# Fitting a small sheet to a Streptosporangiales phospholipase

An arginine stands out on this face of a phospholipase from Streptosporangiales, a long, charged side chain among valines, prolines and leucines. An 86-residue minibinder covers the site, mostly with its beta strands.

Target sequence: MTEPATDASGPGTVVMELGPDVGALVLYTPADLDGAEIEISNDDHPGGQRTHSRVRPRHLPGATSYAAVYPGLPAGRYTIWRDRGTPAATVAVAGGRVTSCRWPE

Starting binder: GKIINKLFQVGDGDVYFVVDLFIEGDKVRVSANLQDDEHEFSYLAELDGDKLTILAGDITEDNVEEYKDNIKFLVKLVKEVVKLYR

Predicted starting complex, target first:
Amino acid sequence: MTEPATDASGPGTVVMELGPDVGALVLYTPADLDGAEIEISNDDHPGGQRTHSRVRPRHLPGATSYAAVYPGLPAGRYTIWRDRGTPAATVAVAGGRVTSCRWPE
Amino acid sequence: GKIINKLFQVGDGDVYFVVDLFIEGDKVRVSANLQDDEHEFSYLAELDGDKLTILAGDITEDNVEEYKDNIKFLVKLVKEVVKLYR
């Protein structure tokens, strides 16, 4: 299943499913956060540079949700920030999979 | 229907697809995010055989030609995943 996809239908780009150490986070929010930049930080590196993503519509069959997507995250525990100094939630990101969570009210 | 979440890295760069696949018989609907450092695209598409139809989102008739190679790769990836989960 996870073999590289470099065949003749594409421009030679290698595509592969990520291994056990990297995952993604999908953070669902209320619609009133559409366009907001939401920062997260890895709890193992709390003083490091935060990762941010902008909330955008996520189009699903029969509905539109709103979410920020953070691809390519090292597996671990993350703090989701309400603002520069205010944590909103924490979440564990598992390697090799997409983790979903909801913005806390 | 079945729901499958997948994460793919494209090439050796920082380009990622985060997809949800909604499998309904012979059709698959795909909610996809394509993301790199400078761009994020979200769209809903339907794959029926080899034909992908964009239903909603950031890809439109005005810009689809610009992203045709990414769409071709996505179609191929979706078909591979669907084979494993049918």

That arginine is the target's R58. Every structure and outcome here comes from computational prediction, with nothing measured in an assay. Each mutant is built on the running best, initially the starting binder.

## 1. S42->N and L77->K

The binder's S42, on strand 4, hydrogen-bonds to the backbone of target P57, while L77, on the helix, rests against target V15. Are S42->N and L77->K tolerated without loss of affinity?

Yes, and predicted affinity even improves greatly. N42 grazes target residues R56 through H59, and K77 has no lasting contact. The binder shifts, bringing its V18 against target A24 and P71 and its Y16 against target V22, though strand 1 loses some contacts. The new seating may explain the gain. Both mutations carry forward.

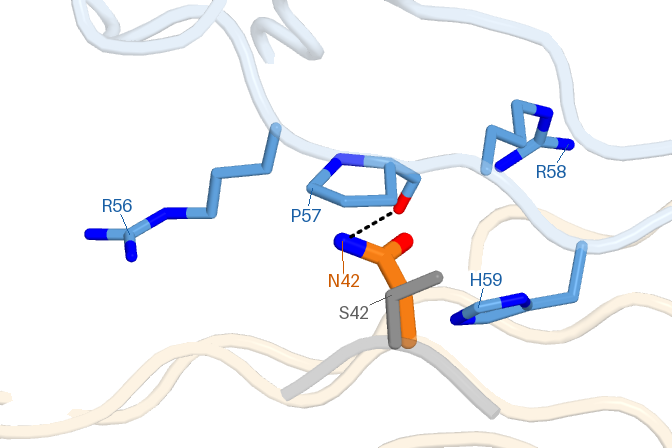
S42->N beside target R56, P57, R58 and H59, with the old side chain gray, the new one orange and the target's residues blue. Each close-up shows one of several predicted models, with close polar atoms joined by dashes; the text goes by what most predictions agree on, which may be fewer bonds.

## 2. Q9->E and L52->F

Neither Q9 on strand 1 nor L52 on strand 5 now touches the target consistently. Do Q9->E and L52->F give the target a stronger partner?

No, an equivalent one in the prediction. Neither replacement engages the target, which probably explains why so little changes. The running best stays.

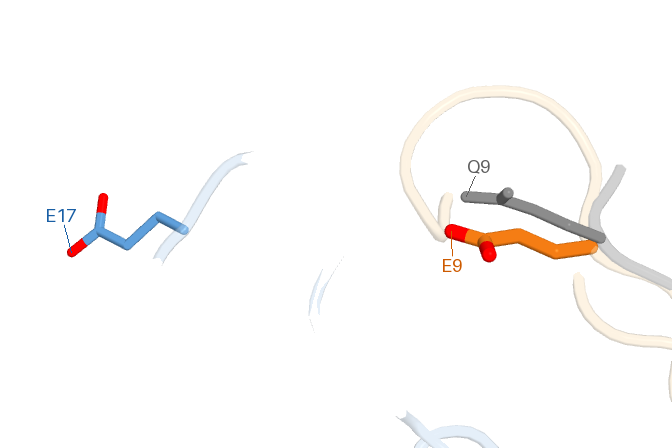
Q9->E near target E17.

## 3. N5->G and D20->N

N5 on strand 1 lies against target V98, and D20 on strand 2 forms a salt bridge with target R58. What's the verdict on N5->G with D20->N?

Unfavourable, with far weaker predicted binding and no reliable placement of the binder. Asparagine removes the charge facing the arginine, and flexible glycine tends to destabilize strands. Either could contribute.

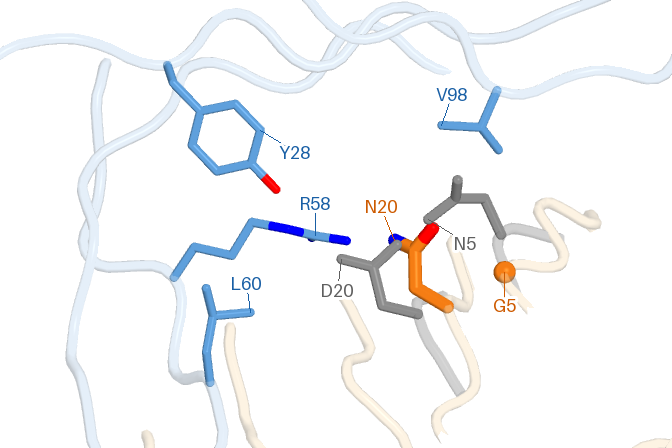
D20->N and N5->G overlaid on the earlier pose, with target R58, L60 and V98.

## 4. N5->D, L7->K and Y43->H

On strand 1, N5 meets target V98 and L7 meets target V22 and G23, while Y43 on strand 4 brushes target H59. Can the binder take N5->D, L7->K and Y43->H without losing affinity?

No, predicted affinity falls sharply, and the pose becomes uncertain. Placing two charges against a largely nonpolar patch is a plausible cause, since burying them costs their contact with water.

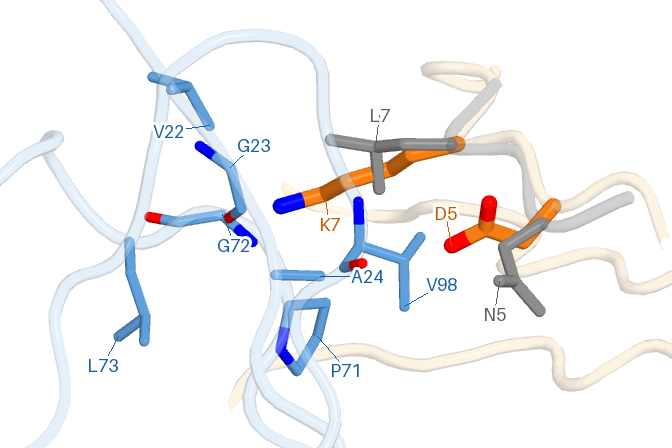
L7->K and N5->D overlaid on the earlier pose, with target V22, G23 and V98.

## 5. D20->S and A56->K

D20 pairs with target R58, and A56 on strand 5 only just reaches target H59. Do D20->S and A56->K make a stronger partner than the running best?

Yes, a stronger one is predicted. S20 holds target R58 through a hydrogen bond, and K56 lies against target H59. Lysine's longer reach may add enough packing to offset the lost salt bridge, though neither mutation is tested alone. Both are kept.

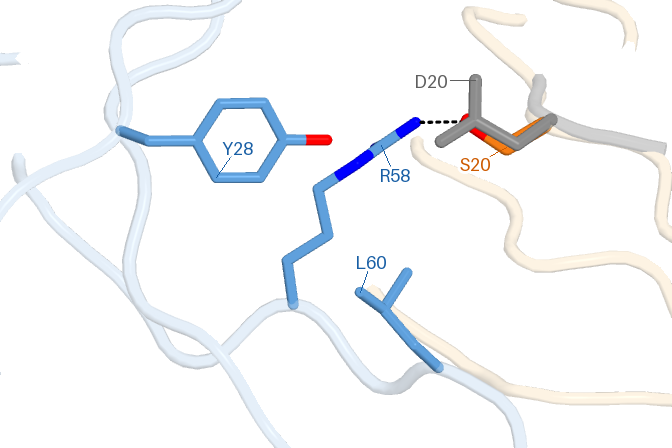
D20->S with target Y28, R58 and L60.

## 6. F22->Y and S31->E

F22 on strand 2 covers target L60 and P61, and S31 on strand 3 hydrogen-bonds to the backbone of target H59. How do F22->Y and S31->E fare?

Poorly: computed binding is much weaker, with no dependable pose. Charged glutamate cannot donate a hydrogen bond as serine can, and tyrosine brings a hydroxyl to a nonpolar contact, so both are suspects.

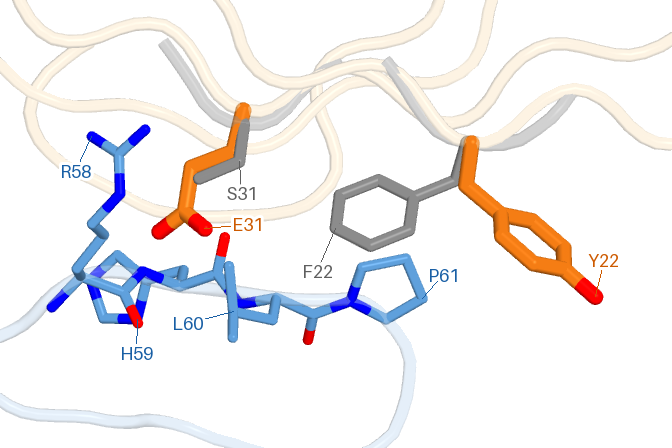
S31->E and F22->Y overlaid on the earlier pose, with target H59, L60 and P61.

## 7. L7->N, N33->V and N42->D

L7 sits against target G23 and A24, N33 on strand 3 meets target V69, and N42 skims target R56 through H59. Does affinity hold with L7->N, N33->V and N42->D?

No, the predicted loss is large. The binder shifts, moving N7 onto target V98, which its N5 leaves. V33 still meets target V69, while D42 touches target R58 and bonds to the backbone of target H59. Losing leucine's nonpolar surface may matter, but the contacts single out no cause.

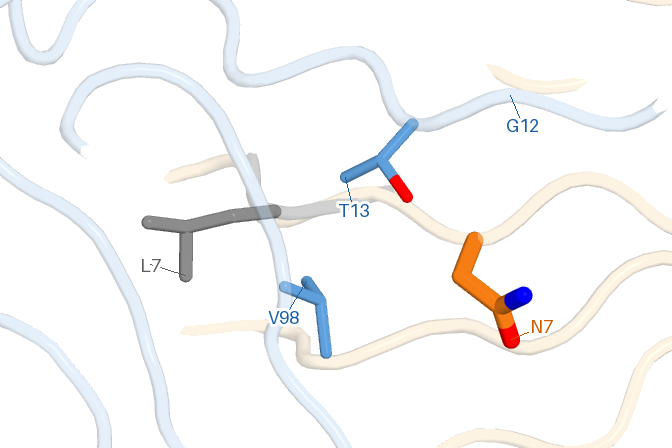
L7->N with target G12, T13 and V98, the old binder overlaid on the new pose.

## 8. Q35->T and Y43->R

Q35 on strand 3 hydrogen-bonds to the backbone of target V69 and leans on target P71, while Y43 grazes target H59. Would Q35->T and Y43->R give the target a stronger partner?

No, a far weaker one is expected, and its placement is unclear. Threonine may be too short to reach that backbone, and arginine may be unwelcome near the target's own arginines.

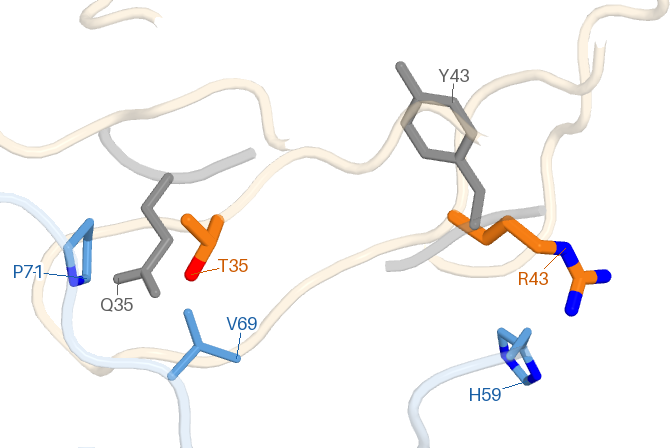
Q35->T and Y43->R overlaid on the earlier pose, with target H59, V69 and P71.

## 9. F22->R and L44->N

F22 and strand 4's L44 both press against target L60 and P61, and L44 also meets target H59. What's the verdict on F22->R with L44->N?

Unfavourable: modelled binding drops steeply, and no trustworthy pose emerges. Two polar replacements probably strip the hydrophobic cover from the target's leucine and proline.

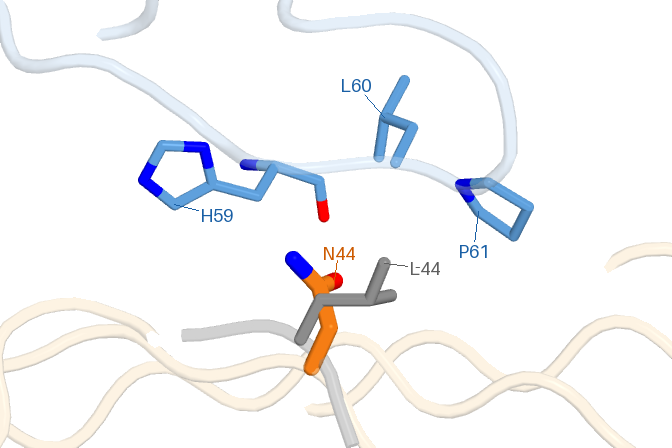
L44->N overlaid on the earlier pose, with target H59, L60 and P61.

## 10. N33->W and K56->Q

N33 contacts target V69, and K56 contacts target H59. Are N33->W and K56->Q tolerated?

No, much of the predicted affinity is lost. W33 reaches target V69 and P71, and Q56 adds a hydrogen bond to target H59. However, the binder's Q35 loses its hold on that same valine and proline, suggesting that the bulky tryptophan crowds out a useful neighbour.

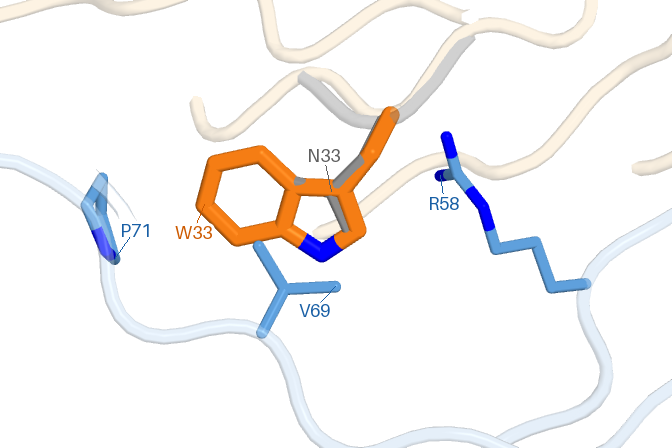
N33->W with target R58, V69 and P71.

## 11. G11->K, S20->D and Y43->F

G11 on strand 1 has no regular partner, S20 hydrogen-bonds to target R58, and Y43 brushes target H59. Do G11->K, S20->D and Y43->F make a stronger partner than the running best?

Yes, predicted binding is stronger. K11 rests on target L18, D20 regains the salt bridge to target R58 and touches target L60, and F43 stays peripheral. The pose shifts too: L7 moves to target V98, and Q9 engages target L18 and the backbone of target G23. Charge pairing and the reseated strand may both help. All three mutations carry forward.

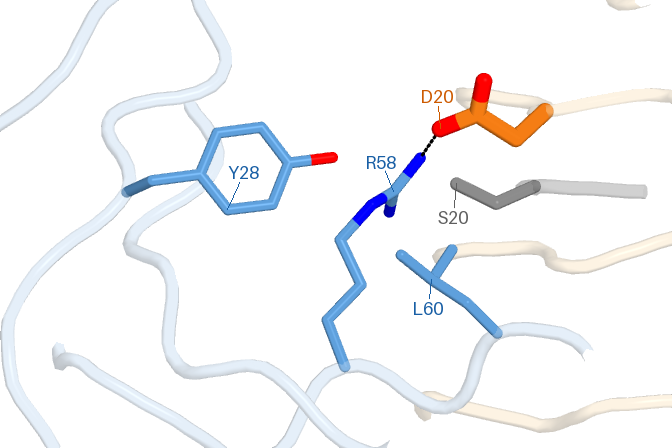
S20->D with target Y28, R58 and L60.

## 12. V18->A, F22->R and E40->N

V18 on strand 2 nestles among target V69, P71 and V98, F22 covers target L60 and P61, and E40 on strand 4 forms a salt bridge with target R56. How do V18->A, F22->R and E40->N turn out?

Unfavourably, with far weaker computed binding. A18 hardly reaches the target, R22 keeps only target P61, and N40 has just a backbone hydrogen bond with target R56. The binder's D20 also loses its salt bridge. Thinner packing and lost charge pairs probably add up.

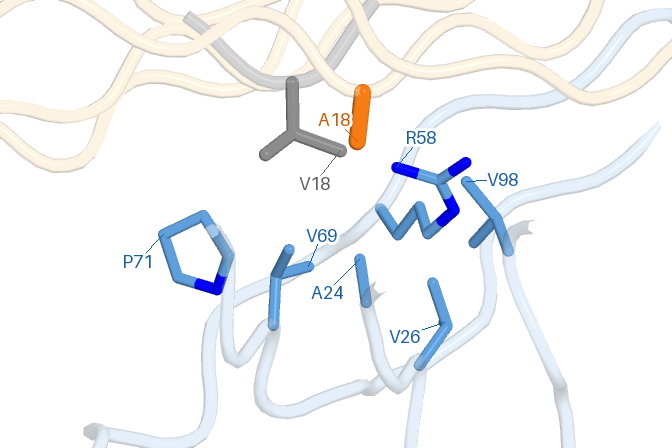
V18->A with target R58, V69, P71 and V98.

## 13. Q9->K and L84->K

Q9 now touches target L18 and P71 and hydrogen-bonds to the backbone of target G23 and G72. L84 on the helix has no stable target contact. Is affinity preserved with Q9->K and L84->K?

No, it is predicted to fall. K84 forms a salt bridge with target E3, but the binder shifts, K9 sits idle and K11 leaves target L18. Losing glutamine's hydrogen bonds likely matters in this pose, whereas mutant 2 replaced it when it had no steady contacts to lose.

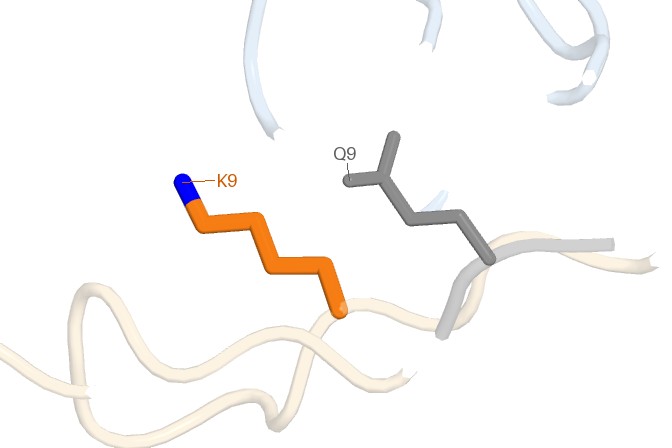
Q9->K, the old binder overlaid on the new pose, with no target residue close enough to draw.

## 14. L7->W and E80->Y

L7 lies against target V98, while E80 on the helix makes no consistent target contact. Do L7->W and E80->Y give the target a stronger partner?

No, a weaker one in the prediction. W7 reaches target V26, R58 and V98 and pairs its backbone with that of target G12, and Y80 meets target M16. Yet D20 loses its salt bridge, perhaps because the large ring intrudes on target R58.

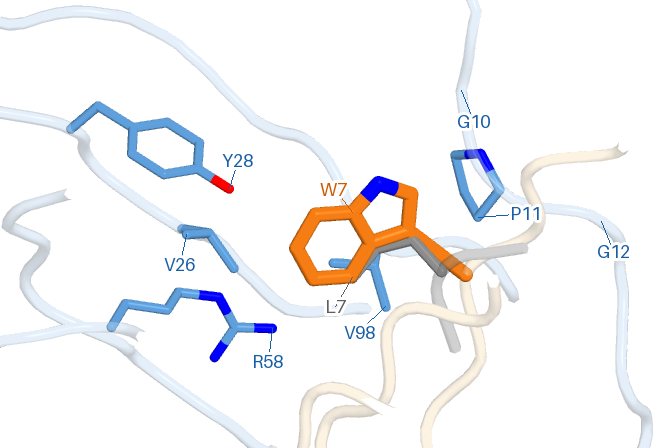
L7->W with target G12, V26, R58 and V98.

## 15. Q35->V and L44->Q

Q35 holds target P71 and the backbone of target V69, and L44 spans target H59, L60 and P61. What's the verdict on Q35->V with L44->Q?

Unfavourable, with much weaker predicted binding. V35 keeps target P71, but its side chain cannot hydrogen-bond, and Q44 retains only target H59. A new bond from the binder's N33 to target R58 apparently cannot make up for the losses.

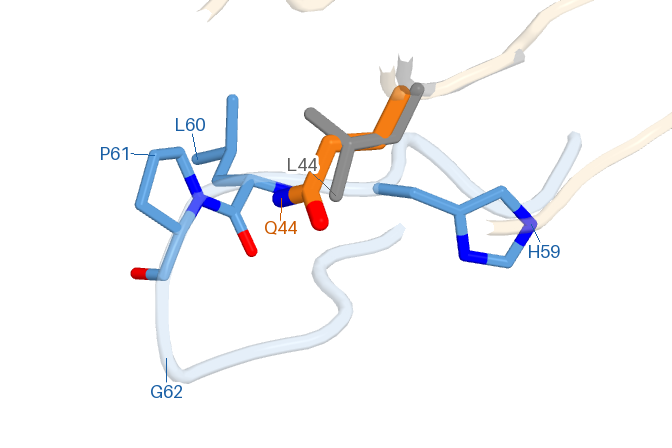
L44->Q with target H59, L60, P61 and G62.

## 16. V18->F and F43->H

V18 fits among target V69, P71 and V98, and F43 lightly touches target H59. Are V18->F and F43->H tolerated without loss of affinity?

No, predicted affinity drops heavily. F18 adds target A24 and V26 to its contacts, H43 remains marginal, and Q9 loses target P71. The ring may be too bulky here, though the contacts alone don't explain so large a fall.

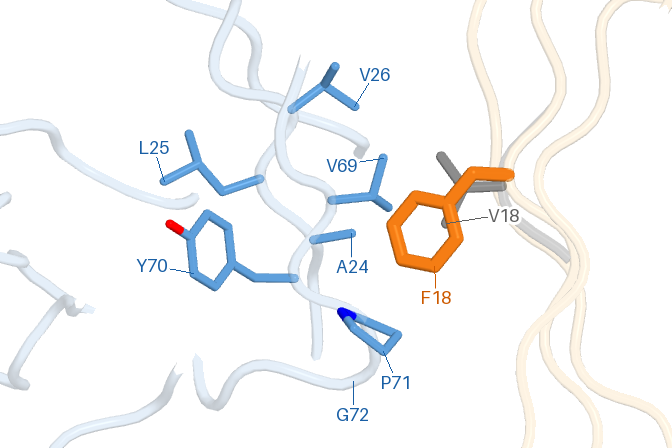
V18->F with target A24, V26, V69 and P71.

## What this target wants

The best design overall is mutant 11, predicted to bind far better than the start. It differs by G11->K, S42->N, Y43->F, A56->K and L77->K, none of them tested alone.

Final binder: GKIINKLFQVKDGDVYFVVDLFIEGDKVRVSANLQDDEHEFNFLAELDGDKLTILKGDITEDNVEEYKDNIKFLVKKVKEVVKLYR

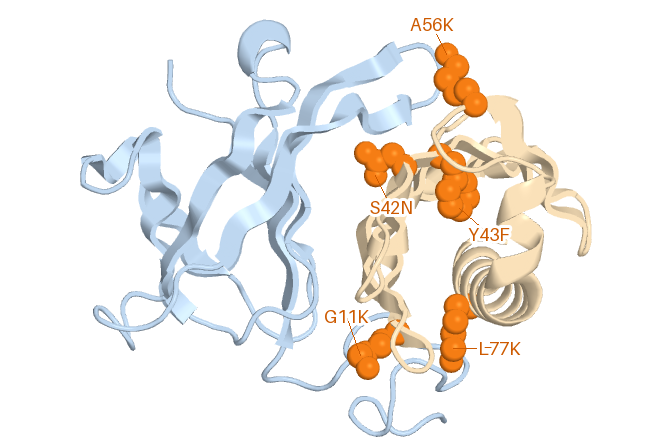
The whole final complex, target pale blue and binder pale orange, with side chains that differ from the start as orange spheres.

The predictions favor a sheet with two hydrophobic patches. Binder F22 and L44 cover target L60 and P61. Modestly sized V18 fits among target V69, P71 and V98, with binder L7 also meeting that last valine.

Around these patches, they favor polar side chains that reach the target's backbone: glutamines at binder positions 9 and 35, serine at 31 and asparagine at 42. Acids at 20 and 40 pair with target R58 and R56, although serine at 20 also appears in an improved mutant. Lysines at 11 and 56 lie against target L18 and H59.

Mutants rank lower when they put polar residues in the hydrophobic patches, replace an engaged glutamine, or bring large aromatic rings to binder positions 7, 18 or 33. Those rings all touch more of the target, but each comes with the loss of a neighbour's contact and weaker predicted binding.